Design review of a minibinder against a Niabella DUF4296 protein

An arginine that directly follows a phenylalanine on one helix was the most distinctive residue of this site, placing a positive charge at the edge of a hydrophobic patch. The target was a DUF4296 domain-containing protein from Niabella, and the binder a three-helix design of 64 residues. All structures and binding effects here were model predictions, and experiments might show something different.

Target sequence: MKLIFIFFIPFLLFCRPLNAQQPSGSSPQPKVVDAFLDFLTEKIHLTPTERNQMRPLIVGYFSETRRINKTITDPLQREQERAALKISYRKSFTPILGNQRATRFFTEEQLFRRKIREVLKGRNVKKN

Starting binder: SDAIILFIIYMADDELFQWKFEKEEELEEGGGEVEEELEHVEEIIEDFEADPRKFAKEVLAELQ

Predicted starting complex, target first:
């Protein structure tokens, strides 16, 4: 029973306290954030201190990505907003990770996404 | 183990959204093949949404 999500969805648009008005940009589950941090630790070698500093930024990054996907209907504007979001978060990552690892964050994320797409491409077209 | 499955579901959902967006943009430039490709992507999205854990398990197996 996931009644918490149902309870938050019926609220009005924005202009309210964050808890009451975030159905479109809701935070990811802590387990998802932990799994992503484990992925980053493996790929770009986060220290425990860096992991703790990155956690709130990852929560925000995922929340903003979902908000953009759900609220911007023009495909080109949505693509522009997603790119701007990545540039903004790269700036926030840099004091924690350094320039090189802040850029590698997005490269590693993209590589993982491409692997997922390749698996999904092979699933339906090549089955008969 | 549930955590990584949920992570893969989250990432796959976002990637499918991006894939559909790419095909929608290509469709504005025309072409019957692009329309068929968009229908294919939409079919994959429906299958993923019907059984996200199955997709995530398959992805996890490919990553190992």
């Amino acid at each position: 029973m996931k009644l918490i999500f149902i309870f938050f969805i019926p609220f009005l648009l924005f202009c309210r306290p964050l808890n009451a008005q975030q159905p479109s940009g809701s935070s990811p589950q802590p387990k998802v954030v932990d799994a992503f941090l484990d992925f980053l630790t493996e790929k770009i070698h986060l220290t425990p201190t860096e992991r703790n500093q990155m956690r709130p930024l990852i929560v925000g990054y995922f929340s903003e990505t979902r908000r953009i996907n759900k609220t911007i209907t023009d495909p080109l504007q949505r693509e522009q907003e997603r790119a701007a979001l990545k540039i903004s978060y790269r700036k926030s990552f840099t004091p924690i990770l350094g320039n090189q690892r802040a850029t590698r964050f997005f490269t590693e994320e993209q590589l993982f996404r491409r692997k997922i797409r390749e698996v999904l491409k092979g699933r339906n077209v090549k089955k008969n | 183990s549930d955590a990584i499955i949920l992570f893969i579901i989250y990432m796959a959902d976002d990637e499918l959204f991006q894939w559909k967006f790419e095909k929608e943009e290509e469709l504005e430039e025309g072409g019957g093949e692009v329309e068929e490709e968009l229908e294919h992507v939409e079919e994959i999205i429906e299958d993923f949404e019907a059984d996200p854990r199955k997709f995530a398990k398959e992805v996890l197996a490919e990553l190992q």

That arginine, target Arg113, met binder helix 1, which ran from the patch around target Phe36 and Phe112 to Pro75 and Arg78. Binder helices 2 and 3 lay against the target between Phe112 and Asn124. Each mutant was made from the running best and compared with it. Mutated residues below are always the binder's, and the residues they contacted are the target's.

Mutant 1. Tyr10Val + Asp14Glu + Glu49Lys. Tyr10 had rested against target Val32, Phe62 and Arg66, while Asp14 hydrogen-bonded to Asn69 and formed salt bridges with Arg82 and Arg113. Glu49 had no lasting partner. The mutant scored below the starting design. Val10 reached only Val32, and Glu14 kept only the Arg113 bridge. Either losing the ring or lengthening the acid could have been responsible.

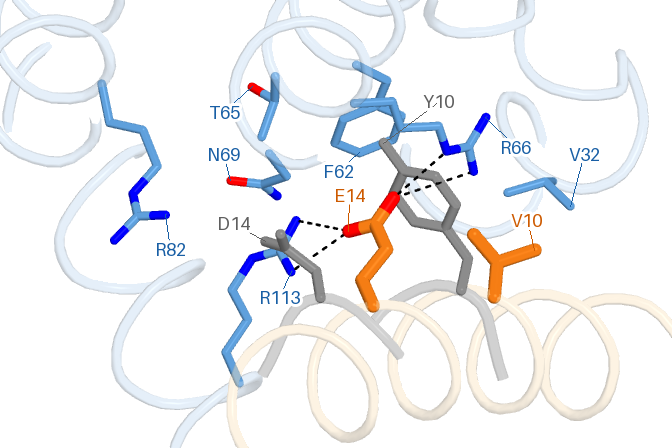
Asp14Glu and Tyr10Val near target Val32, Phe62, Arg66 and Arg113, with old side chains gray, new ones orange and target residues blue. In every panel, a dashed line is a polar contact in that particular model; the text follows the consensus of the predictions, so the two can differ.

Mutant 2. Phe7Arg + Glu15Val + Leu63Ser. Phe7 had sat among target Ala35, Phe36, Phe39 and Phe112, Glu15 had paired with Arg113 and Arg117, and Leu63 had covered Phe112 and Lys115. The result was a large predicted loss. Arg7 retained only Phe39 and Phe112, Val15 traded salt bridges for nonpolar contact, and Ser63 scarcely reached the target. A charge among aromatic rings was probably costly, though its effect was not isolated.

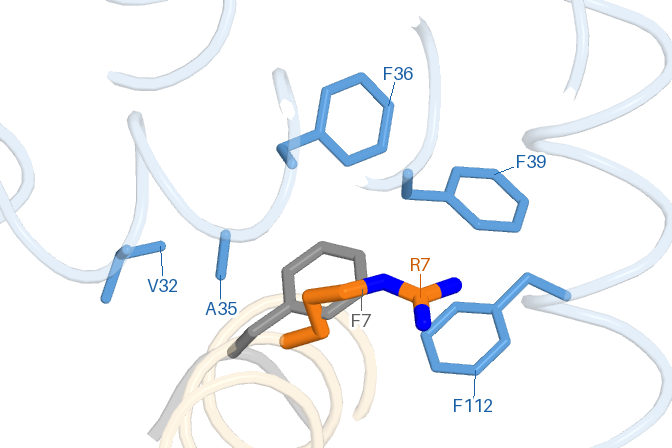
Phe7Arg with target Ala35, Phe36, Phe39 and Phe112.

Mutant 3. Glu15Leu + Gln18Tyr + Glu62Lys. Glu15 had bridged target Arg113 and Arg117, Gln18 had made only glancing contacts, and binder Glu62 had leaned on Val119. This combination was inferior by the score. Leu15 lay along both arginines and Ile116, Tyr18 met Arg82, and Lys62 stayed on Val119. The added packing apparently could not replace a carboxylate between two positive charges.

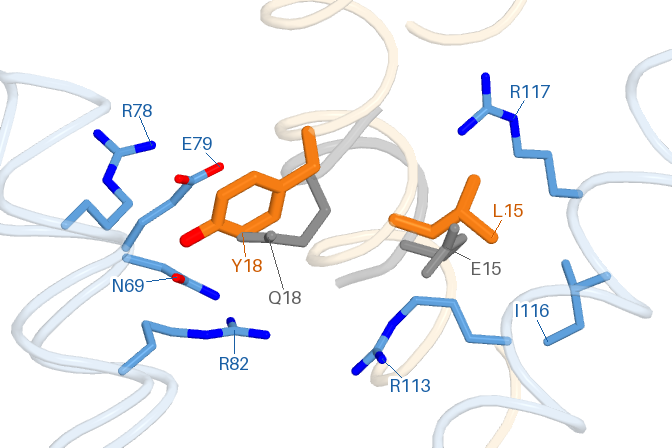
Glu15Leu and Gln18Tyr with target Arg82, Arg113, Ile116 and Arg117.

Mutant 4. Tyr10Asn + Phe17Met + His40Glu. Tyr10 had spanned target Val32, Phe62 and Arg66, Phe17 had contacted Asn69 and Arg78, and His40 in helix 2 had touched Asn124. The mutant was expected to be a weaker binder. Asn10 kept only Val32, Met17 kept only Asn69, and Glu40 grazed Asn124. Asparagine lost the same partners as valine had at position 10, suggesting that the ring's reach mattered.

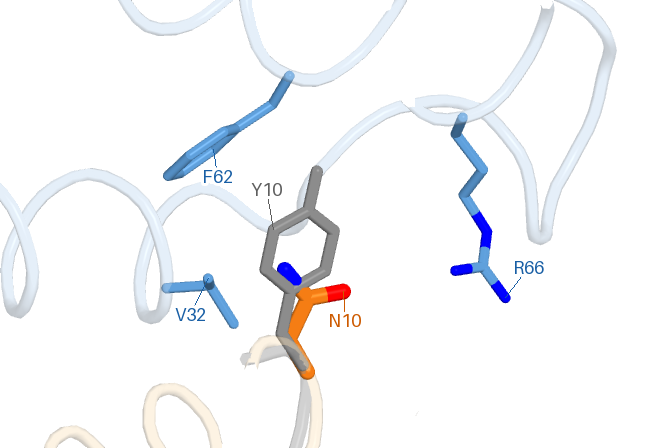
Tyr10Asn with target Val32, Phe62 and Arg66.

Mutant 5. Ile4Met + Phe7Tyr + Asp14Asn. Ile4 had brushed target Ala35, Phe7 had occupied the aromatic patch, and Asp14 had linked Asn69, Arg82 and Arg113. A predicted loss followed. Met4 remained peripheral, Tyr7 lost Phe39, and Asn14 was left with faint contact to Arg66. Neutralizing the acid was a plausible cause, as was bringing a hydroxyl into a nonpolar patch.

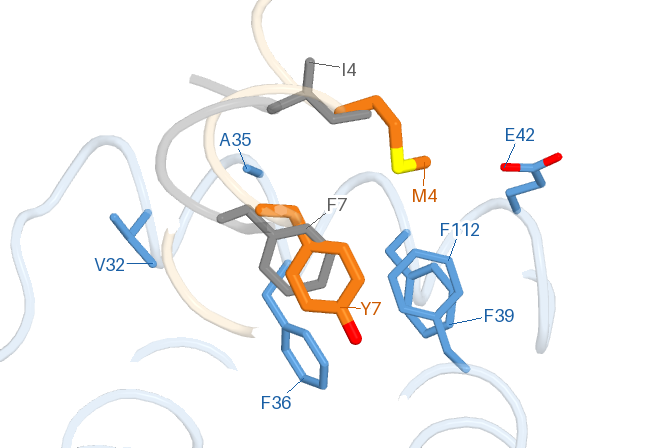
Phe7Tyr and Ile4Met with target Ala35, Phe36, Phe39 and Phe112.

Mutant 6. Phe17Leu + Gln18Met + Phe21Gln. Phe17 had lain against target Asn69 and Arg78, Gln18 had hardly engaged, and Phe21 had rested on Pro75 and Glu79. The mutant scored far above the starting design and became the running best. Leu17 contacted Asn69 and Lys70, Met18 contacted Asn69, and Gln21 hydrogen-bonded to Arg78 and the Asn69 backbone. Binder Tyr10 and Asp13 also gained polar links to Arg66, although Asp14 lost its Arg82 bridge. This largely polar surface may have suited an amide and flexible side chains better than two rings, but the credit belonged to the set.

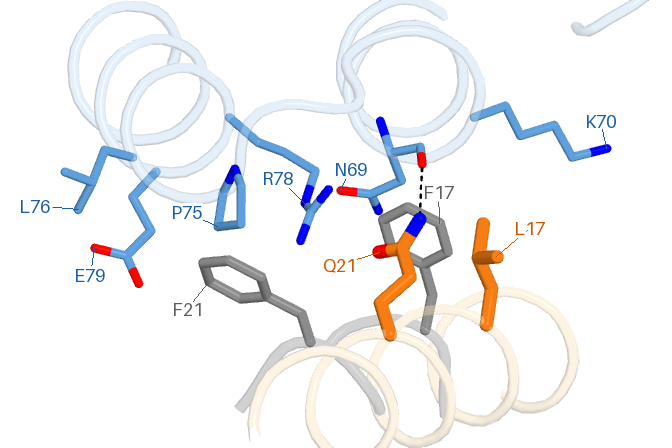
Phe21Gln and Phe17Leu with target Asn69, Lys70, Pro75 and Arg78.

Mutant 7. Asp13Glu + Glu25Asp + Phe55Val. Asp13 had paired with target Arg66, Glu25 had touched Pro75, and Phe55 in helix 3 had covered Leu120 and Arg123. Superior by the score, this became the running best. Glu13 kept its bridge, Asp25 added one to Arg78, and Val55 retained only Arg123. Binder Met11 shifted from Phe112 to Phe36, Phe62 and Ile116. The gain may have come from the new charge pair or from this repacking.

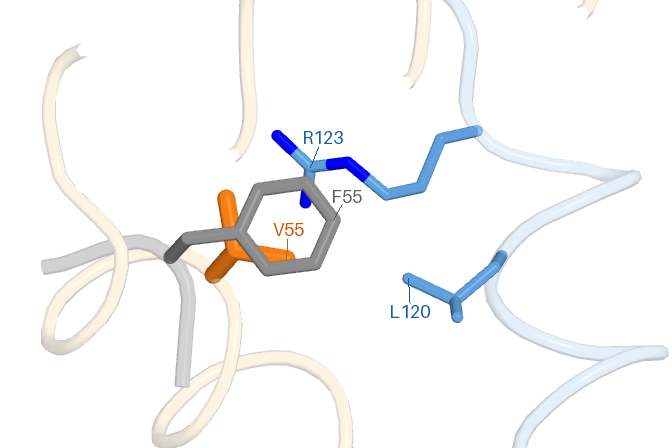
Phe55Val with target Leu120 and Arg123.

Mutant 8. Phe7Trp + Glu15Asp + Glu22Ile. Phe7 had contacted target Ala35, Phe36 and Phe112, Glu15 had bridged Arg113 and Arg117, and Glu22 had also paired with Arg117. The design was expected to be a much weaker binder. Trp7 additionally reached Val32 and Phe39, but the shorter Asp15 held only Arg113, and Ile22 merely skimmed Arg78. Stripping Arg117 of its acidic partners probably hurt, and the indole may also have been too bulky.

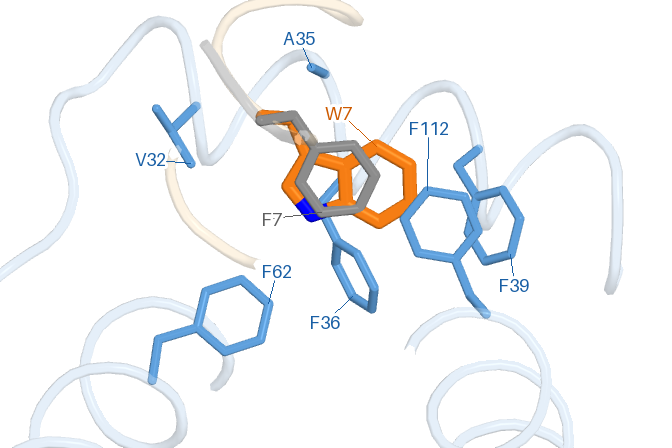
Phe7Trp with target Val32, Ala35, Phe36, Phe39 and Phe112.

Mutant 9. Asp2Glu + Glu43Phe + Glu58Asp. Asp2 had paired with target Lys31 and Glu58 with Arg123, while Glu43 had hovered near Val125 and Lys127. The mutant scored about level with the running best and was not carried forward. Glu2 lost the bridge, Phe43 settled on Val125, and Asp58 kept Arg123. These peripheral changes either mattered little or offset one another.

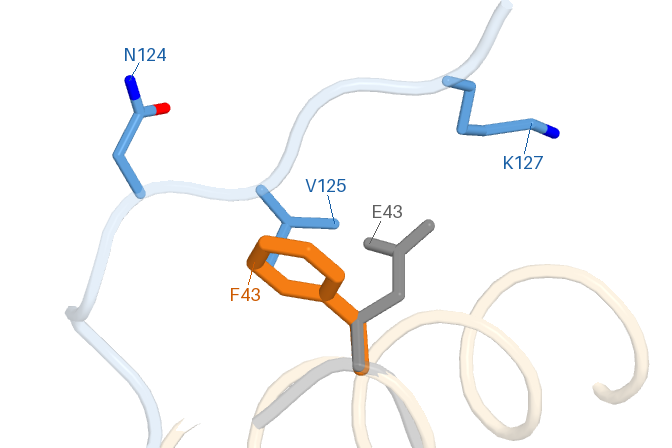
Glu43Phe with target Asn124, Val125 and Lys127.

Mutant 10. Ala12Glu + Leu16Val + Asp47Arg. Ala12 had sat just off target Ile116 and Leu120, Leu16 had pressed on Leu120, and Asp47 had bridged Arg123 and touched Val125. The predicted loss was large. Glu12 placed an acid against Ile116, Val16 fell almost out of reach of Leu120, and Arg47 lost the bridge. Each was a plausible liability, through charge on a hydrophobic surface, lost packing or repulsion from Arg123.

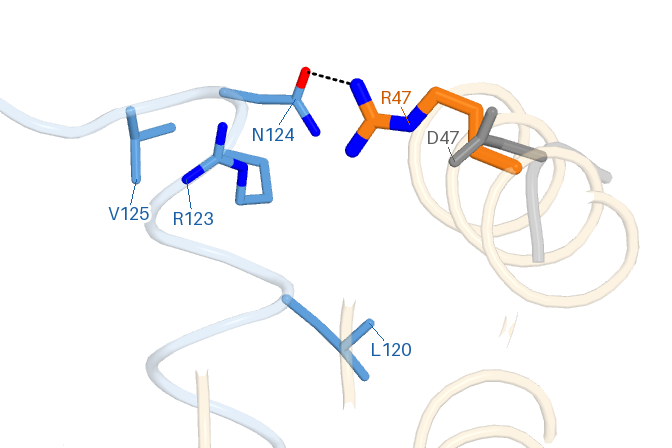
Asp47Arg with target Arg123, Asn124 and Val125.

Mutant 11. Asp2Ala + Glu13Ala + Gln21Met. The acids had paired with target Lys31 and Arg66 respectively, and Gln21 had bonded to the Asn69 backbone while lying against Arg78. This mutant scored below the running best. Both bridges disappeared, and Met21 kept the Arg78 contact without the hydrogen bond. Since methionine is close to glutamine in size, lost polar interactions seemed a likelier cause than poor fit.

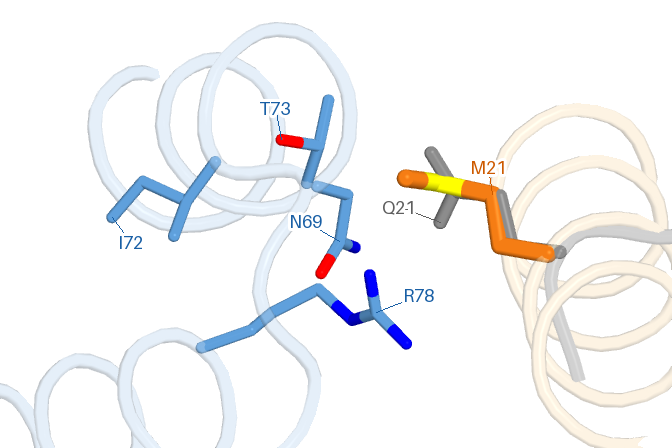
Gln21Met with target Asn69 and Arg78.

Mutant 12. Phe7Tyr + Ile8Asn + Ile44Met. Phe7 had nestled against target Ala35, Phe36 and Phe112, Ile8 had grazed Phe112, and Ile44 had contacted Leu120, Arg123 and Val125. The result was far inferior by the score. Tyr7 lost Phe112, which now met the polar Asn8, and Met44 lost Arg123. As in mutant 5, added polarity at the aromatic patch was a reasonable suspect.

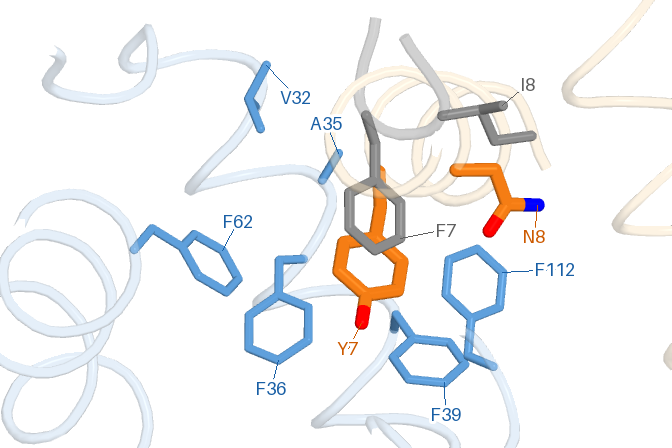
Phe7Tyr and Ile8Asn with target Ala35, Phe36 and Phe112.

Mutant 13. Trp19Glu + Asp25Leu + Ile44Val. Trp19 had lain across target Arg117 and Lys121, Asp25 had met Pro75 and Arg78, and Ile44 had touched Leu120, Arg123 and Val125. Predicted binding was essentially unchanged, and the running best stood. Glu19 formed salt bridges with Arg117 and Lys121, whereas Leu25 kept only Pro75 and Val44 only Leu120. The new charge pairs may have balanced those losses.

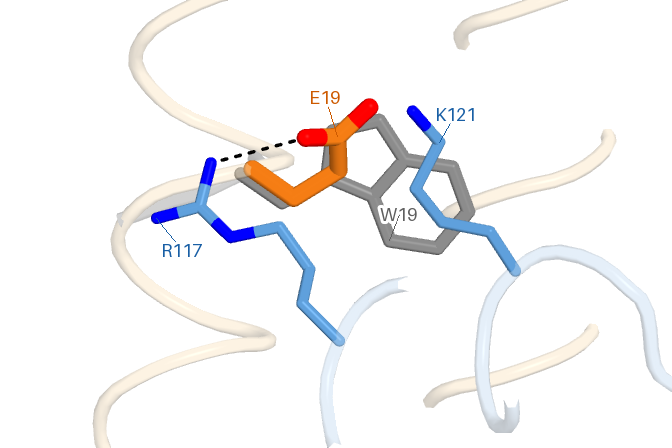
Trp19Glu with target Arg117 and Lys121.

Mutant 14. Leu17Phe + Gln21Phe + Val55Phe. Leu17 had contacted target Asn69 and Lys70, Gln21 the Asn69 backbone and Arg78, and Val55 Arg123. Restoring these original phenylalanines gave a predicted loss. Phe17 touched only Lys70, Phe21 lay on Thr73 and Arg78 without the hydrogen bond, and Phe55 regained Leu120. Binder Met11 moved back to Phe112 from Phe36 and Phe62, so the rings may have altered how helix 1 sat.

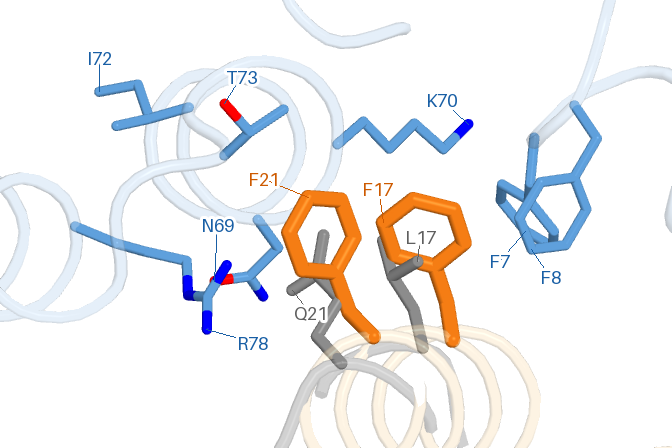
Gln21Phe and Leu17Phe with target Asn69, Lys70, Thr73 and Arg78.

Mutant 15. Asp2Leu + Glu15Met + Glu22Lys. Asp2 had paired with target Lys31, Glu15 with Arg113 and Arg117, and Glu22 with Arg117. A weaker binder was expected from this set. Leu2 and Lys22 found no stable partners, while Met15 lay against Ile116 and Arg117. As with valine and leucine at position 15, nonpolar contact seemed a poor substitute for salt bridges.

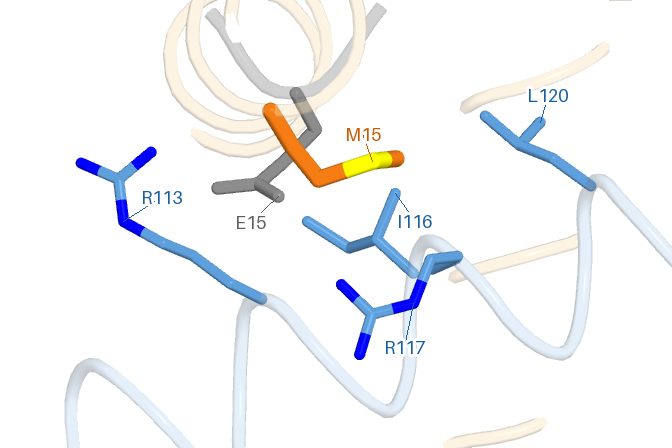
Glu15Met with target Arg113, Ile116 and Arg117.

Mutant 16. Trp19Glu + Gln21Asn + Asp25Glu. Trp19 had covered target Arg117 and Lys121, Gln21 had engaged Asn69 and Arg78, and Asp25 had touched Pro75 and bridged Arg78. The mutant scored on a par with the running best, which was retained. Glu19 again paired with both basic residues, Glu25 preserved the contacts of Asp25, and the shorter Asn21 lost the backbone hydrogen bond. A benefit at position 19 might have masked a cost at 21, or both effects might have been small.

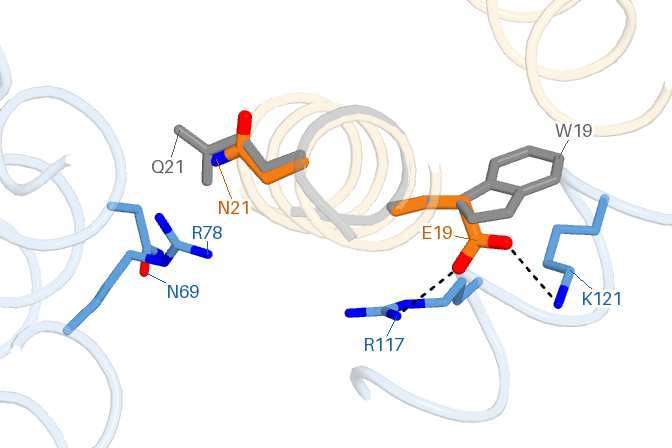
Trp19Glu and Gln21Asn with target Asn69, Arg78, Arg117 and Lys121.

Mutant 17. Gln21Arg + Glu43Ser + Leu63Tyr. Gln21 had bonded to the target Asn69 backbone beside Arg78, Glu43 had been marginal, and Leu63 had rested on Phe112 and Lys115. This design scored below the running best. Arg21 hydrogen-bonded to the backbones of Asn69, Lys70 and Ile72 but brought its charge close to Arg78. Ser43 stayed marginal, and Tyr63 kept the same partners. Repulsion may have outweighed the extra hydrogen bonds.

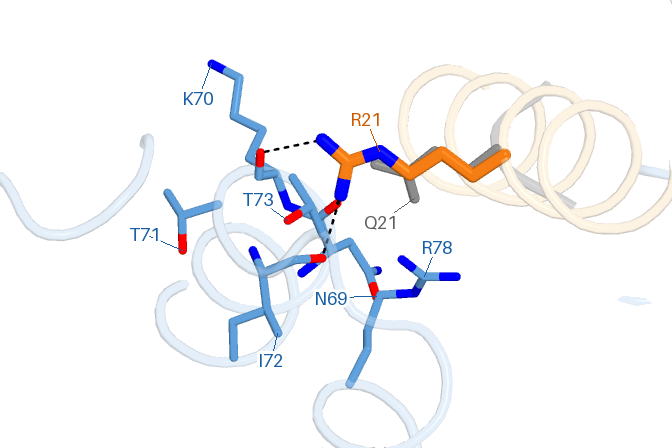
Gln21Arg with target Asn69, Lys70, Ile72 and Arg78.

Mutant 18. Gln21Trp + Glu43Trp + Val59Leu. Gln21 had engaged target Asn69 and Arg78, Glu43 had skimmed Val125 and Lys127, and Val59 had sat on Ile116, Val119 and Leu120. The mutant was inferior by the score. Trp21 kept its neighbours without the hydrogen bond, Trp43 met Lys127, and Leu59 retained its partners. Binder Asp14 regained Asn69 and Arg82, but Tyr10 lost Pro28 and its hydrogen bonds to Phe62 and Arg66. The added bulk may have displaced helix 1.

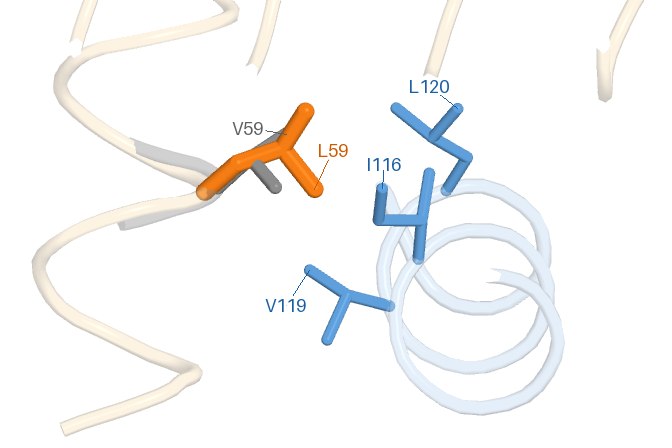
Val59Leu with target Ile116, Val119 and Leu120.

The best design overall was mutant 7, carrying Asp13Glu + Phe17Leu + Gln18Met + Phe21Gln + Glu25Asp + Phe55Val. It scored far above the starting design, and its interface was predicted with confidence.

Final binder: SDAIILFIIYMAEDELLMWKQEKEDELEEGGGEVEEELEHVEEIIEDFEADPRKVAKEVLAELQ

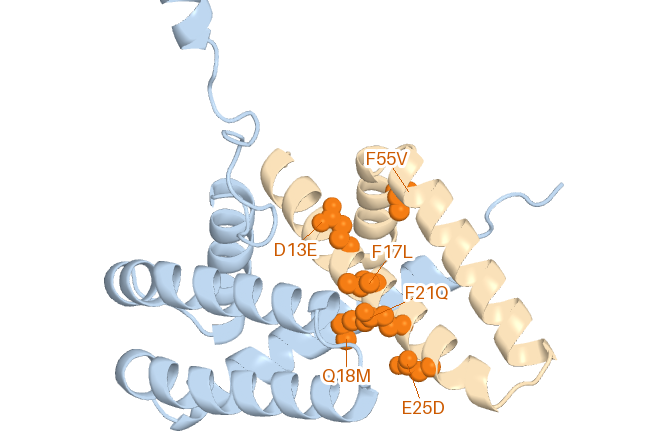
The final complex, with the target pale blue, the binder pale orange and the side chains that differ from the start as orange spheres.

The predictions favored a hydrophobic centre bordered by acids, although mutations always came in groups, so each positional preference was an inference. Binder helix 1 carried most of the interface. Its preferred anchors were phenylalanine at position 7 against target Phe36 and Phe112, and tyrosine at 10 across Val32, Phe62 and Arg66, with the unmutated binder Met11 alongside. Aliphatic side chains at binder positions 16, 44, 59 and 63 covered the target surface from Phe112 to Val125.

Among the acids, the predictions most consistently favored glutamate at binder position 15, long enough to reach both target Arg113 and Arg117. Acids also suited positions 13 and 14 near Arg66 and Arg113, 22 near Arg117, 25 near Arg78, and 47 and 58 near Arg123. Position 19 accepted tryptophan or glutamate. Facing target Asn69 and Arg78, the favored set was binder Leu17, Met18 and Gln21, with the neutral amide reaching the target backbone.

The predictions disfavored sets that put polar or charged groups at binder positions 7, 8 or 12, shrank Tyr10, or removed the acids facing target Arg113 and Arg117. They also went against aromatic rings at binder position 21 and positive charges at 21, 22 or 47, where the target already presented arginines.